The target was a bacterial protein containing a polymerase nucleotidyl transferase domain: MKKTPNISLKEIEKYSREIAEKFHPEQIILFGSHAYGEATPDSDVDLLVVMEFVGRPVDKSYEIRRSTKSPFPLDLLVRRPSDLQRRIELGDFFLKEIMERGKVLL

The starting binder was a nanobody (VHH): QVQLVESGGGLVQVGGSLRLSCVVSGSTFSDYYVGWYRQAPGKRREMVADIFPDGDTEYAGSVKGRFTISRDNAKKTSYLQMNNVKPEDTGVYYCRLSPERGYWGQGTQVTVSS

This is the structural model for those sequences.
Amino acid sequence: MKKTPNISLKEIEKYSREIAEKFHPEQIILFGSHAYGEATPDSDVDLLVVMEFVGRPVDKSYEIRRSTKSPFPLDLLVRRPSDLQRRIELGDFFLKEIMERGKVLL
Amino acid sequence: QVQLVESGGGLVQVGGSLRLSCVVSGSTFSDYYVGWYRQAPGKRREMVADIFPDGDTEYAGSVKGRFTISRDNAKKTSYLQMNNVKPEDTGVYYCRLSPERGYWGQGTQVTVSS
């Protein structure tokens, strides 16, 4: 008998609202197994945050992480709108899949 | 490829202490956030402690004051010192490297005997 529930969309949405309140992104998009119907209880939550920022995407991801309290293991990608658009125009399949199959939370 | 190996788990009595280690290979360790998580049977993995590249830390409320996370960048190792352990601390402990794509270790079992 399966005893462990998956991380719920409500939990993911609650965390995403904290990001929205503190950082005011243009979009937050759920991708990966939780968006595509493939999640297990051990699946990471995958979020793409689309916003303007200065510096490296990884540093902005750290800033968001330390300013928020993720209750689950989190893969957090941060991208500028113009960089996201440019990569998709260049044929970035990973980002194209996110924009095509992802679930917009914000 | 990045590999994480946890060690130091085992049987510990209530109120006792245990130190876990997470050794990282195949990556620059110093740039990465490290998280420790635990999973009890039938439960989801839950956050225990985080340590950022600059050494800043955060803890779950259930372990604050009892557990200490640290890192040694020269050894590419994170440590989790568990003091005053309780039965609810029983579970498999995992380390995770972030920020964008997470890397997980295989886990080390901690069993707190009552």

Residues are numbered sequentially along each chain, not by an antibody scheme. The structures and binding effects that follow were computed and, however plausible, have not been measured.

The site combined a helical face of the target, bearing Y62, R65 and R66, with a strand running from L74 to R79 and the nearby D44. The nanobody's CDR1 and CDR2 lay against the helix and its CDR3 reached the strand, while framework residues met target D42, D44, P73 and the N-terminal region. Each round mutated the incumbent, the best design so far, and was judged against it.

Round 1 tested Y33V in CDR1, which was predicted to destabilize the complex. The tyrosine had rested against target Y62 and R65, with its backbone hydrogen-bonded to Y62. The variant could not be placed reliably, so its contacts were unknown, but a short, branched valine may have been unable to reach across the same surface.

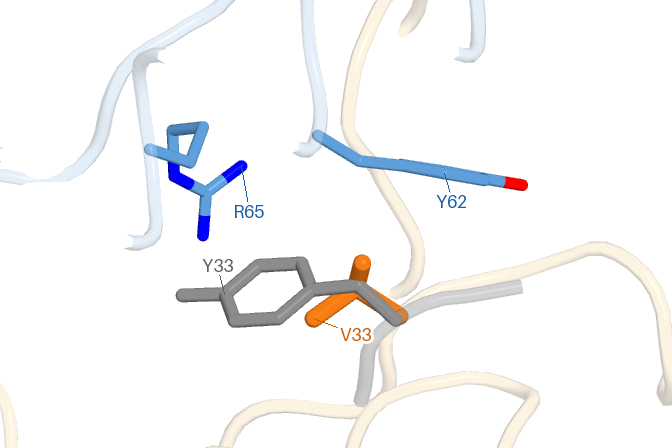
Y33V beside target Y62 and R65, with the old side chain in gray, the new one in orange and target residues in blue. Only one of the repeated predictions is pictured each time, with dashes for its possible hydrogen bonds; the text counts only contacts that most of the models share.

Round 2 introduced R101E in CDR3, and predicted binding was greatly reduced. The arginine had only grazed target D75 and F94, and the mutant gave no dependable model. Charge offered a possible reason, since the mutation put a carboxylate near the acidic D75.

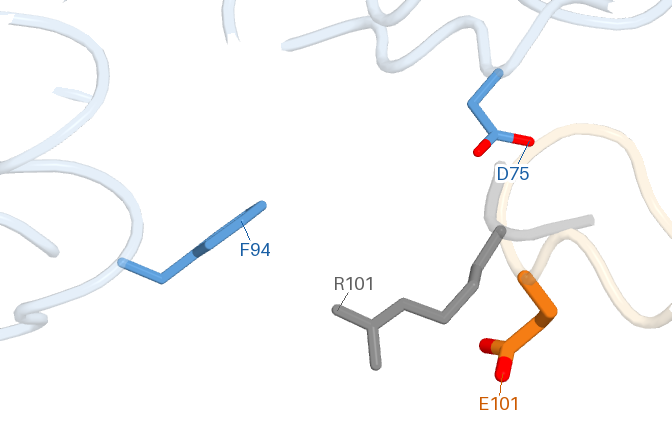
R101E with target D75 and F94.

In round 3, the CDR3 pair R96K/G102F was predicted to destabilize the complex severely. R96 had formed salt bridges with target D44 and D75 and a hydrogen bond to the backbone of L74, while the backbone of G102 bonded to D75. Lysine keeps the charge but lacks arginine's broad array of hydrogen-bond donors, and phenylalanine adds a ring where there was no side chain. With no trustworthy structure, either or both could have been responsible.

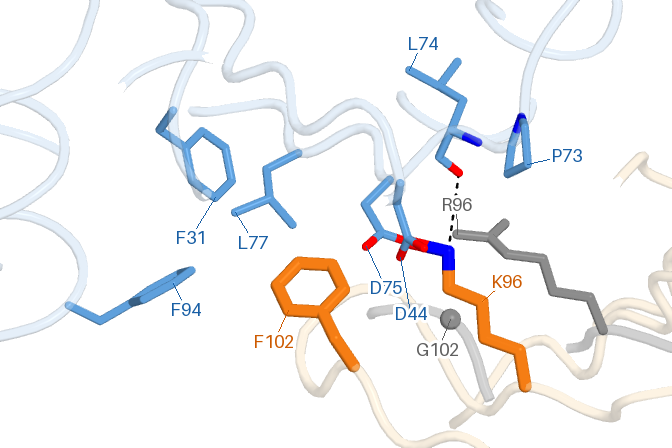
R96K/G102F amid target residues including D44, L74, D75 and F94.

Round 4 combined D31N in CDR1 with D54S in CDR2, and predicted binding fell sharply. D31 had bonded to target Y62 through its backbone, which asparagine could in principle still do, whereas D54 had made a salt bridge to R66 that serine could not. This made D54S the likelier cause, but the mutations were not separated and the variant's placement was uncertain.

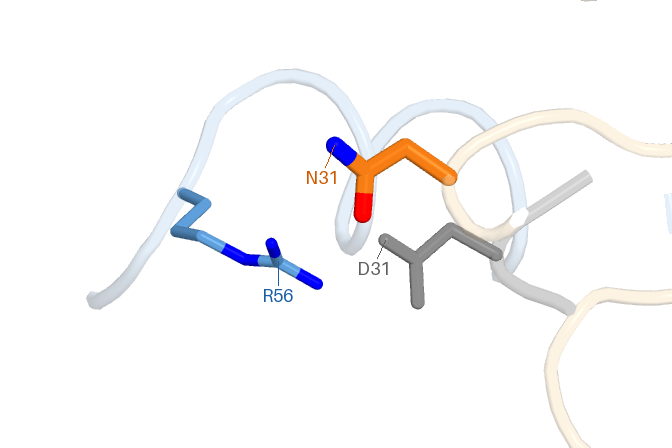
D31N with target R56.

Round 5 brought Y33Q/E58K, which was predicted to stabilize the complex substantially. Q33 kept the backbone hydrogen bond and the packing with target Y62, although it no longer lay against R65. In CDR2, E58 had scarcely met target R66 and K69, but K58 donated hydrogen bonds to the backbone of R65, R66 and T68. Carbonyls exposed at the end of a helix are natural partners for a lysine.

Nearby, binder D56 gained a salt bridge to target R66, and E100 gained contacts with V58 and R65, while D31 lost its bond to Y62 and P99 its packing on V58 and Y62. The lysine's bonds were an attractive explanation, but neither mutation was tested alone. The double mutant became the incumbent.

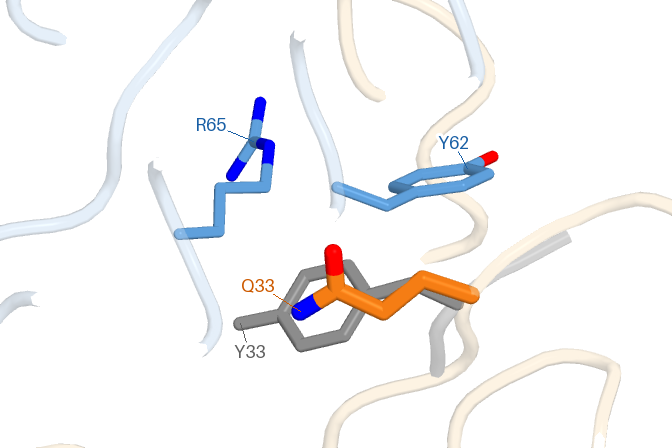
Y33Q next to target Y62 and R65.

In round 6, E100P in CDR3 greatly reduced predicted binding. The glutamate had packed against target V58 and L77, formed a salt bridge with R79, and used its backbone to bond to R65 and the main chain of L76. Proline, which has neither a charge nor an amide hydrogen, merely brushed the strand. Binder R101 also lost its hold on target D75, suggesting that the disturbance spread along the loop.

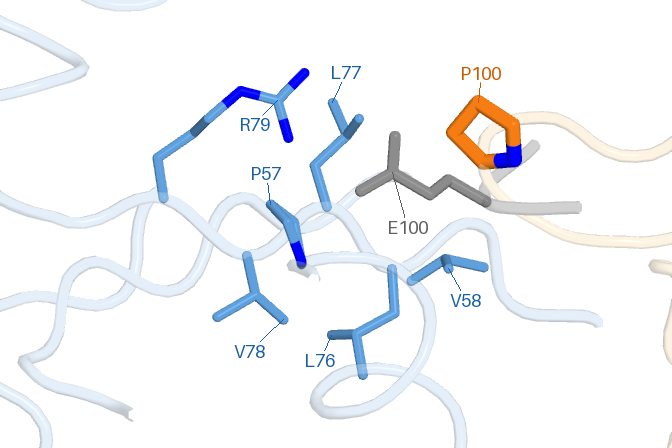
E100P with target V58 and the strand from L76 to R79.

Round 7 paired Q33E with S98Y in CDR3, and the complex was predicted to be far less stable. E33 formed a salt bridge with target R65, and Y98 packed against R65 and L74 and bonded to the L74 backbone. However, both positions gave up their backbone hydrogen bonds to Y62, and binder E100 lost its contacts with V58 and R65. The new interactions apparently did not repay those they displaced, although the cost could not be assigned to either mutation.

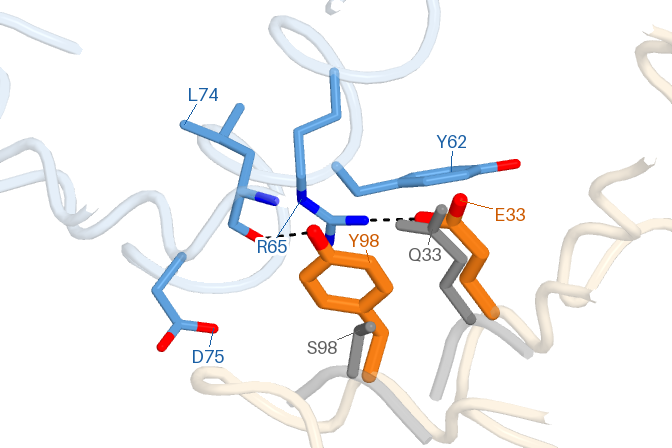
Q33E/S98Y with target Y62, R65, L74 and D75.

With D56N in round 8, predicted binding was reduced. This CDR2 aspartate had formed a salt bridge with target R66, and the asparagine made only glancing contact there. Binder Q33 also lost its contacts with Y62. Because the two side chains are nearly the same shape, the result pointed to the negative charge as the useful feature.

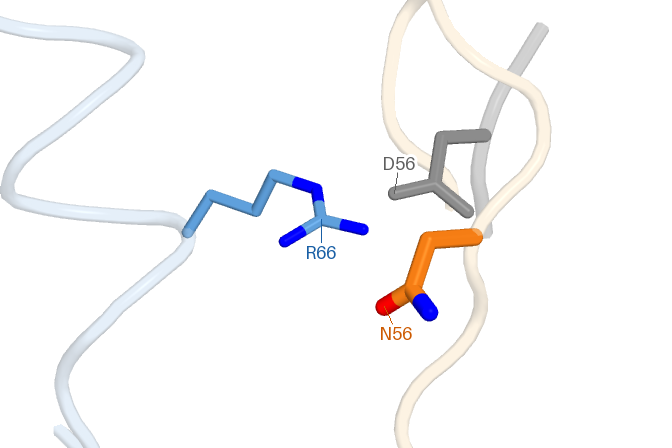
D56N beside target R66.

Round 9 tried R101Q, which was predicted to destabilize the complex. In this incumbent, R101 packed against target D75, L77 and F94 and formed a salt bridge with D75. Glutamine stayed against D75 and L77 but lost both the ion pair and the contact with F94, so a shorter, neutral side chain seemed an incomplete substitute.

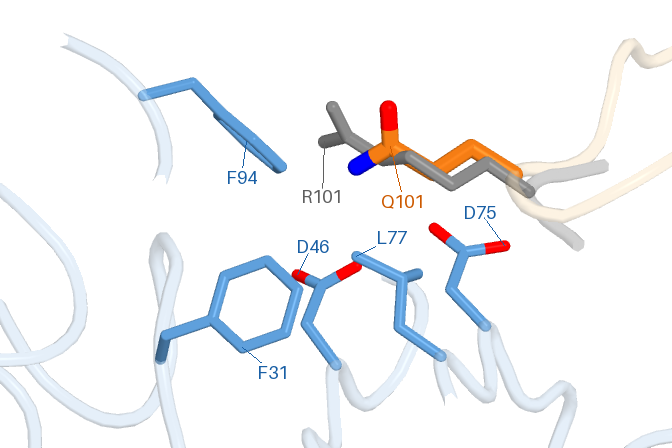
R101Q among target F31, D46, D75, L77 and F94.

In round 10, R101L reduced predicted binding by a wide margin. Leucine likewise packed against target D75 and L77 without the salt bridge or the F94 contact, and binder Q33 came away from Y62. Unlike glutamine, it could offer the nearby carboxylate no hydrogen bond, which may explain its larger penalty. Together with R101E, these results suggested that the position needed both reach and positive charge.

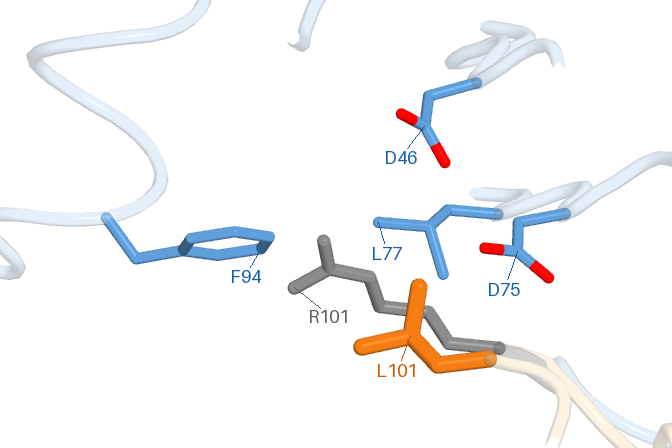
R101L with target D46, D75, L77 and F94.

Round 11 tested Q33L, and predicted binding was improved. Leucine retained glutamine's backbone hydrogen bond and packing with target Y62 and restored the contact with R65, although binder E100 lost its backbone bond to R65. A nonpolar side chain suits an aromatic ring and the aliphatic stem of an arginine, and leucine extends farther than the valine of round 1. The mutation was carried forward in the new incumbent.

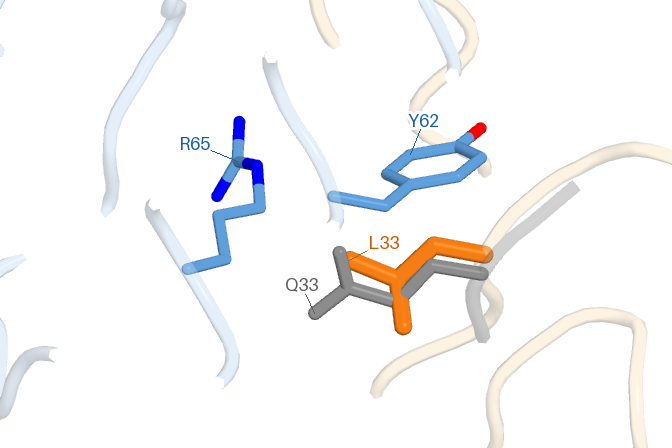
Q33L against target Y62 and R65.

D54T, in round 12, was predicted to destabilize the complex. The aspartate's salt bridge with target R66 gave way to a marginal contact from threonine. Elsewhere, binder D31 regained its backbone bond to Y62 and G42 lost its own to T4. As at position 56, a neutral polar group appeared unable to replace a carboxylate beside R66.

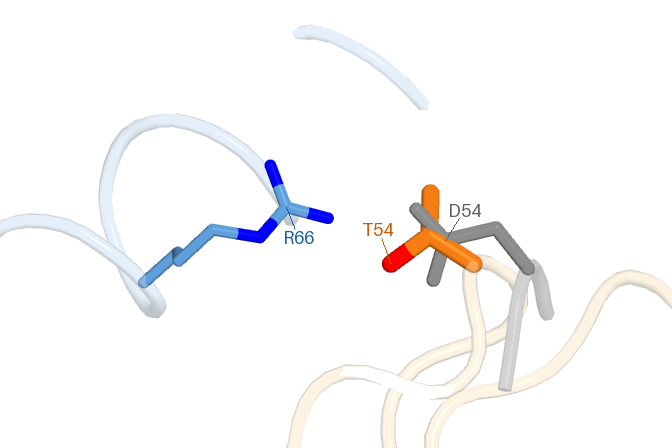
D54T beside target R66.

Round 13 placed D54Y at the same position, and predicted binding dropped steeply. Tyrosine packed against target Y62 but abandoned the salt bridge with R66. More distant contacts also disappeared, between binder G42 and target T4, E100 and V58, and R101 and L77. The bulky ring may have shifted the nanobody, adding to the cost of the missing charge.

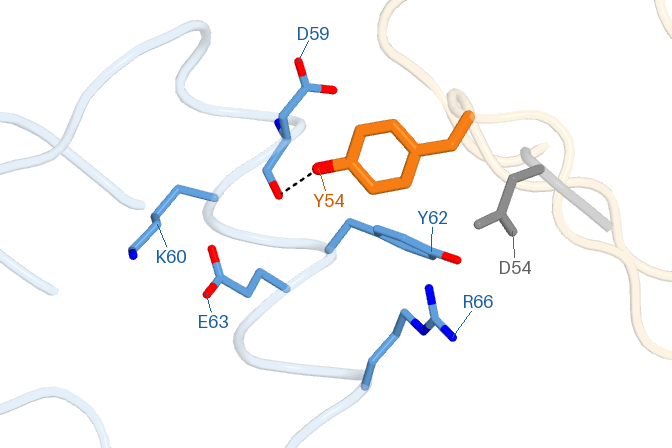
D54Y with target residues including Y62, E63 and R66.

In round 14, G102K was predicted to be strongly destabilizing. The glycine's backbone had bonded to target D75, and the mutant yielded no credible arrangement of the two chains. Although lysine might seem suited to this acidic patch, the position may have lacked room for a side chain or required glycine's backbone freedom. That reading also fitted round 3, where G102F was not isolated.

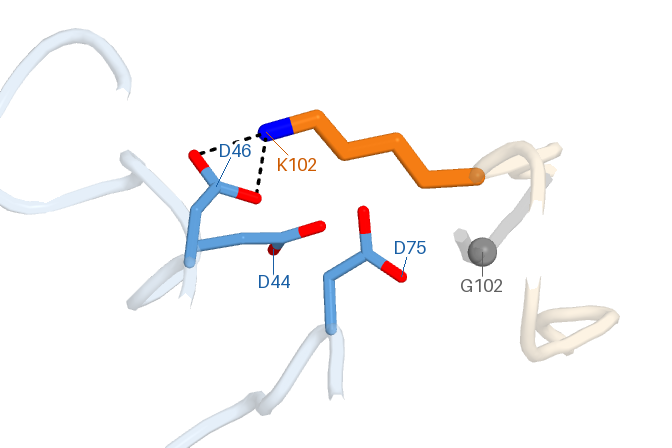
G102K near target D44, D46 and D75.

Round 15 introduced S98T, which was predicted to stabilize the complex. Threonine made the same backbone hydrogen bond to target Y62 as serine had. Binder R96 gained packing against P73, while D31 lost a salt bridge to R56. These changes did not clearly explain the gain, though a small, β-branched residue might have steadied CDR3. This variant became the incumbent.

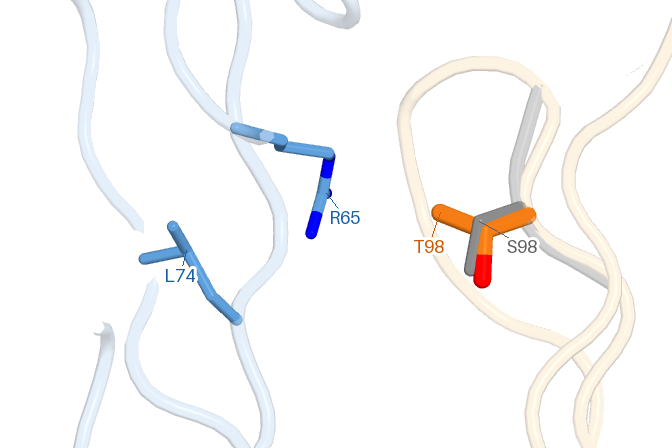
S98T with target R65 and L74.

With R96Y in round 16, predicted binding was heavily reduced. Tyrosine hydrogen-bonded to target D75 and the L74 backbone, but arginine's salt bridges to D44 and D75 and its packing on P73 were gone, as was the contact of binder L33 with R65. Removing the positive charge near target R65 should have relieved some repulsion, yet pairing with the aspartates seemed to matter much more.

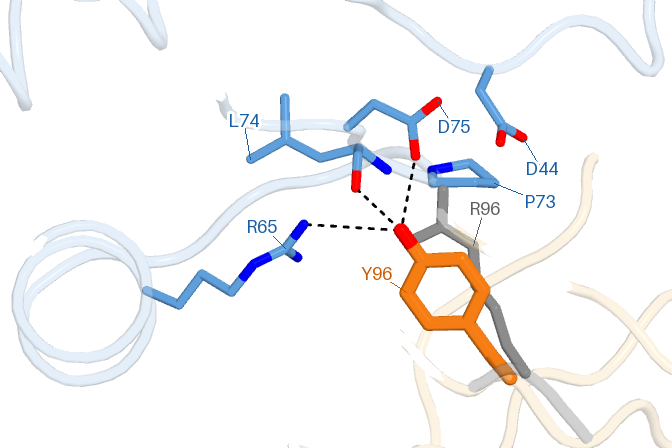
R96Y with target D44, R65, P73, L74 and D75.

Round 17 tested D54E, and predicted binding was essentially unchanged. Glutamate preserved the salt bridge with target R66 despite its extra methylene. Set beside the threonine and tyrosine variants, this suggested that charge mattered more than exact length. The incumbent kept its aspartate.

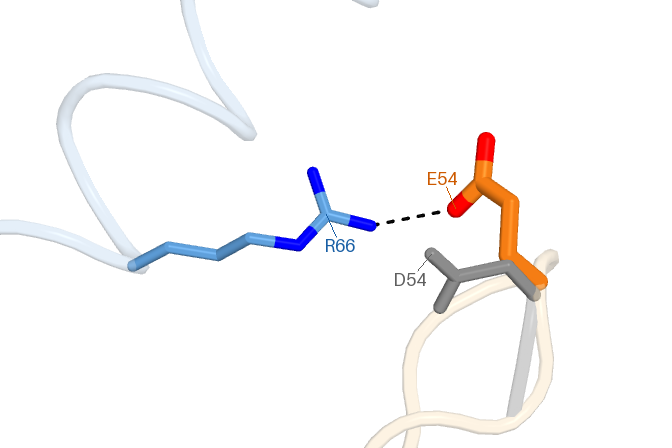
D54E beside target R66.

The best design carried Y33L/E58K/S98T. It had a confidently modelled interface, and its predicted binding was greatly improved over that of the starting nanobody.

Its sequence was: QVQLVESGGGLVQVGGSLRLSCVVSGSTFSDYLVGWYRQAPGKRREMVADIFPDGDTKYAGSVKGRFTISRDNAKKTSYLQMNNVKPEDTGVYYCRLTPERGYWGQGTQVTVSS

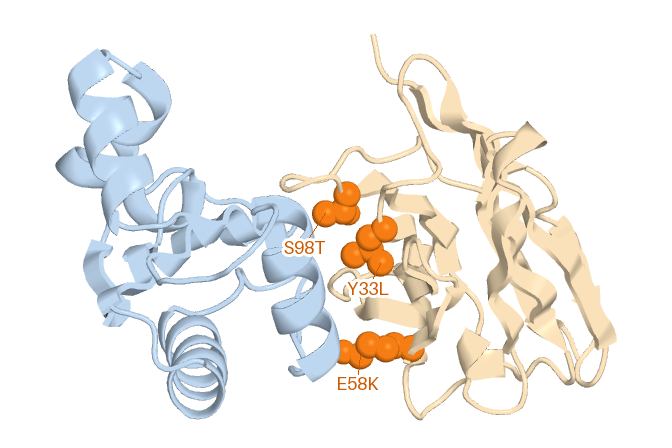
The final complex, with the target in pale blue, the binder in pale orange and the side chains that differ from the start as orange spheres.

Against the target's helix, the predictions favored leucine at binder position 33 to cover Y62 and R65, and acidic residues at 54 and 56 to pair with R66, with either aspartate or glutamate serving at 54. Lysine at 58 reached the backbone at the helix end, although its benefit was seen only together with Y33Q. Threonine was preferred to serine at 98.

Along the strand, the predictions favored arginine at binder positions 96 and 101, facing the acidic patch of target D44, D46 and D75. They also favored glutamate at 100, pairing with L76 and R79, and glycine at 102. Framework residues Y37, Q39, G42, R44 and W104 completed the modelled interface but were never varied. The changes to avoid were neutralizing or reversing the paired charges, putting proline at 100 or a large side chain at 102, and trading established contacts for new aromatic packing.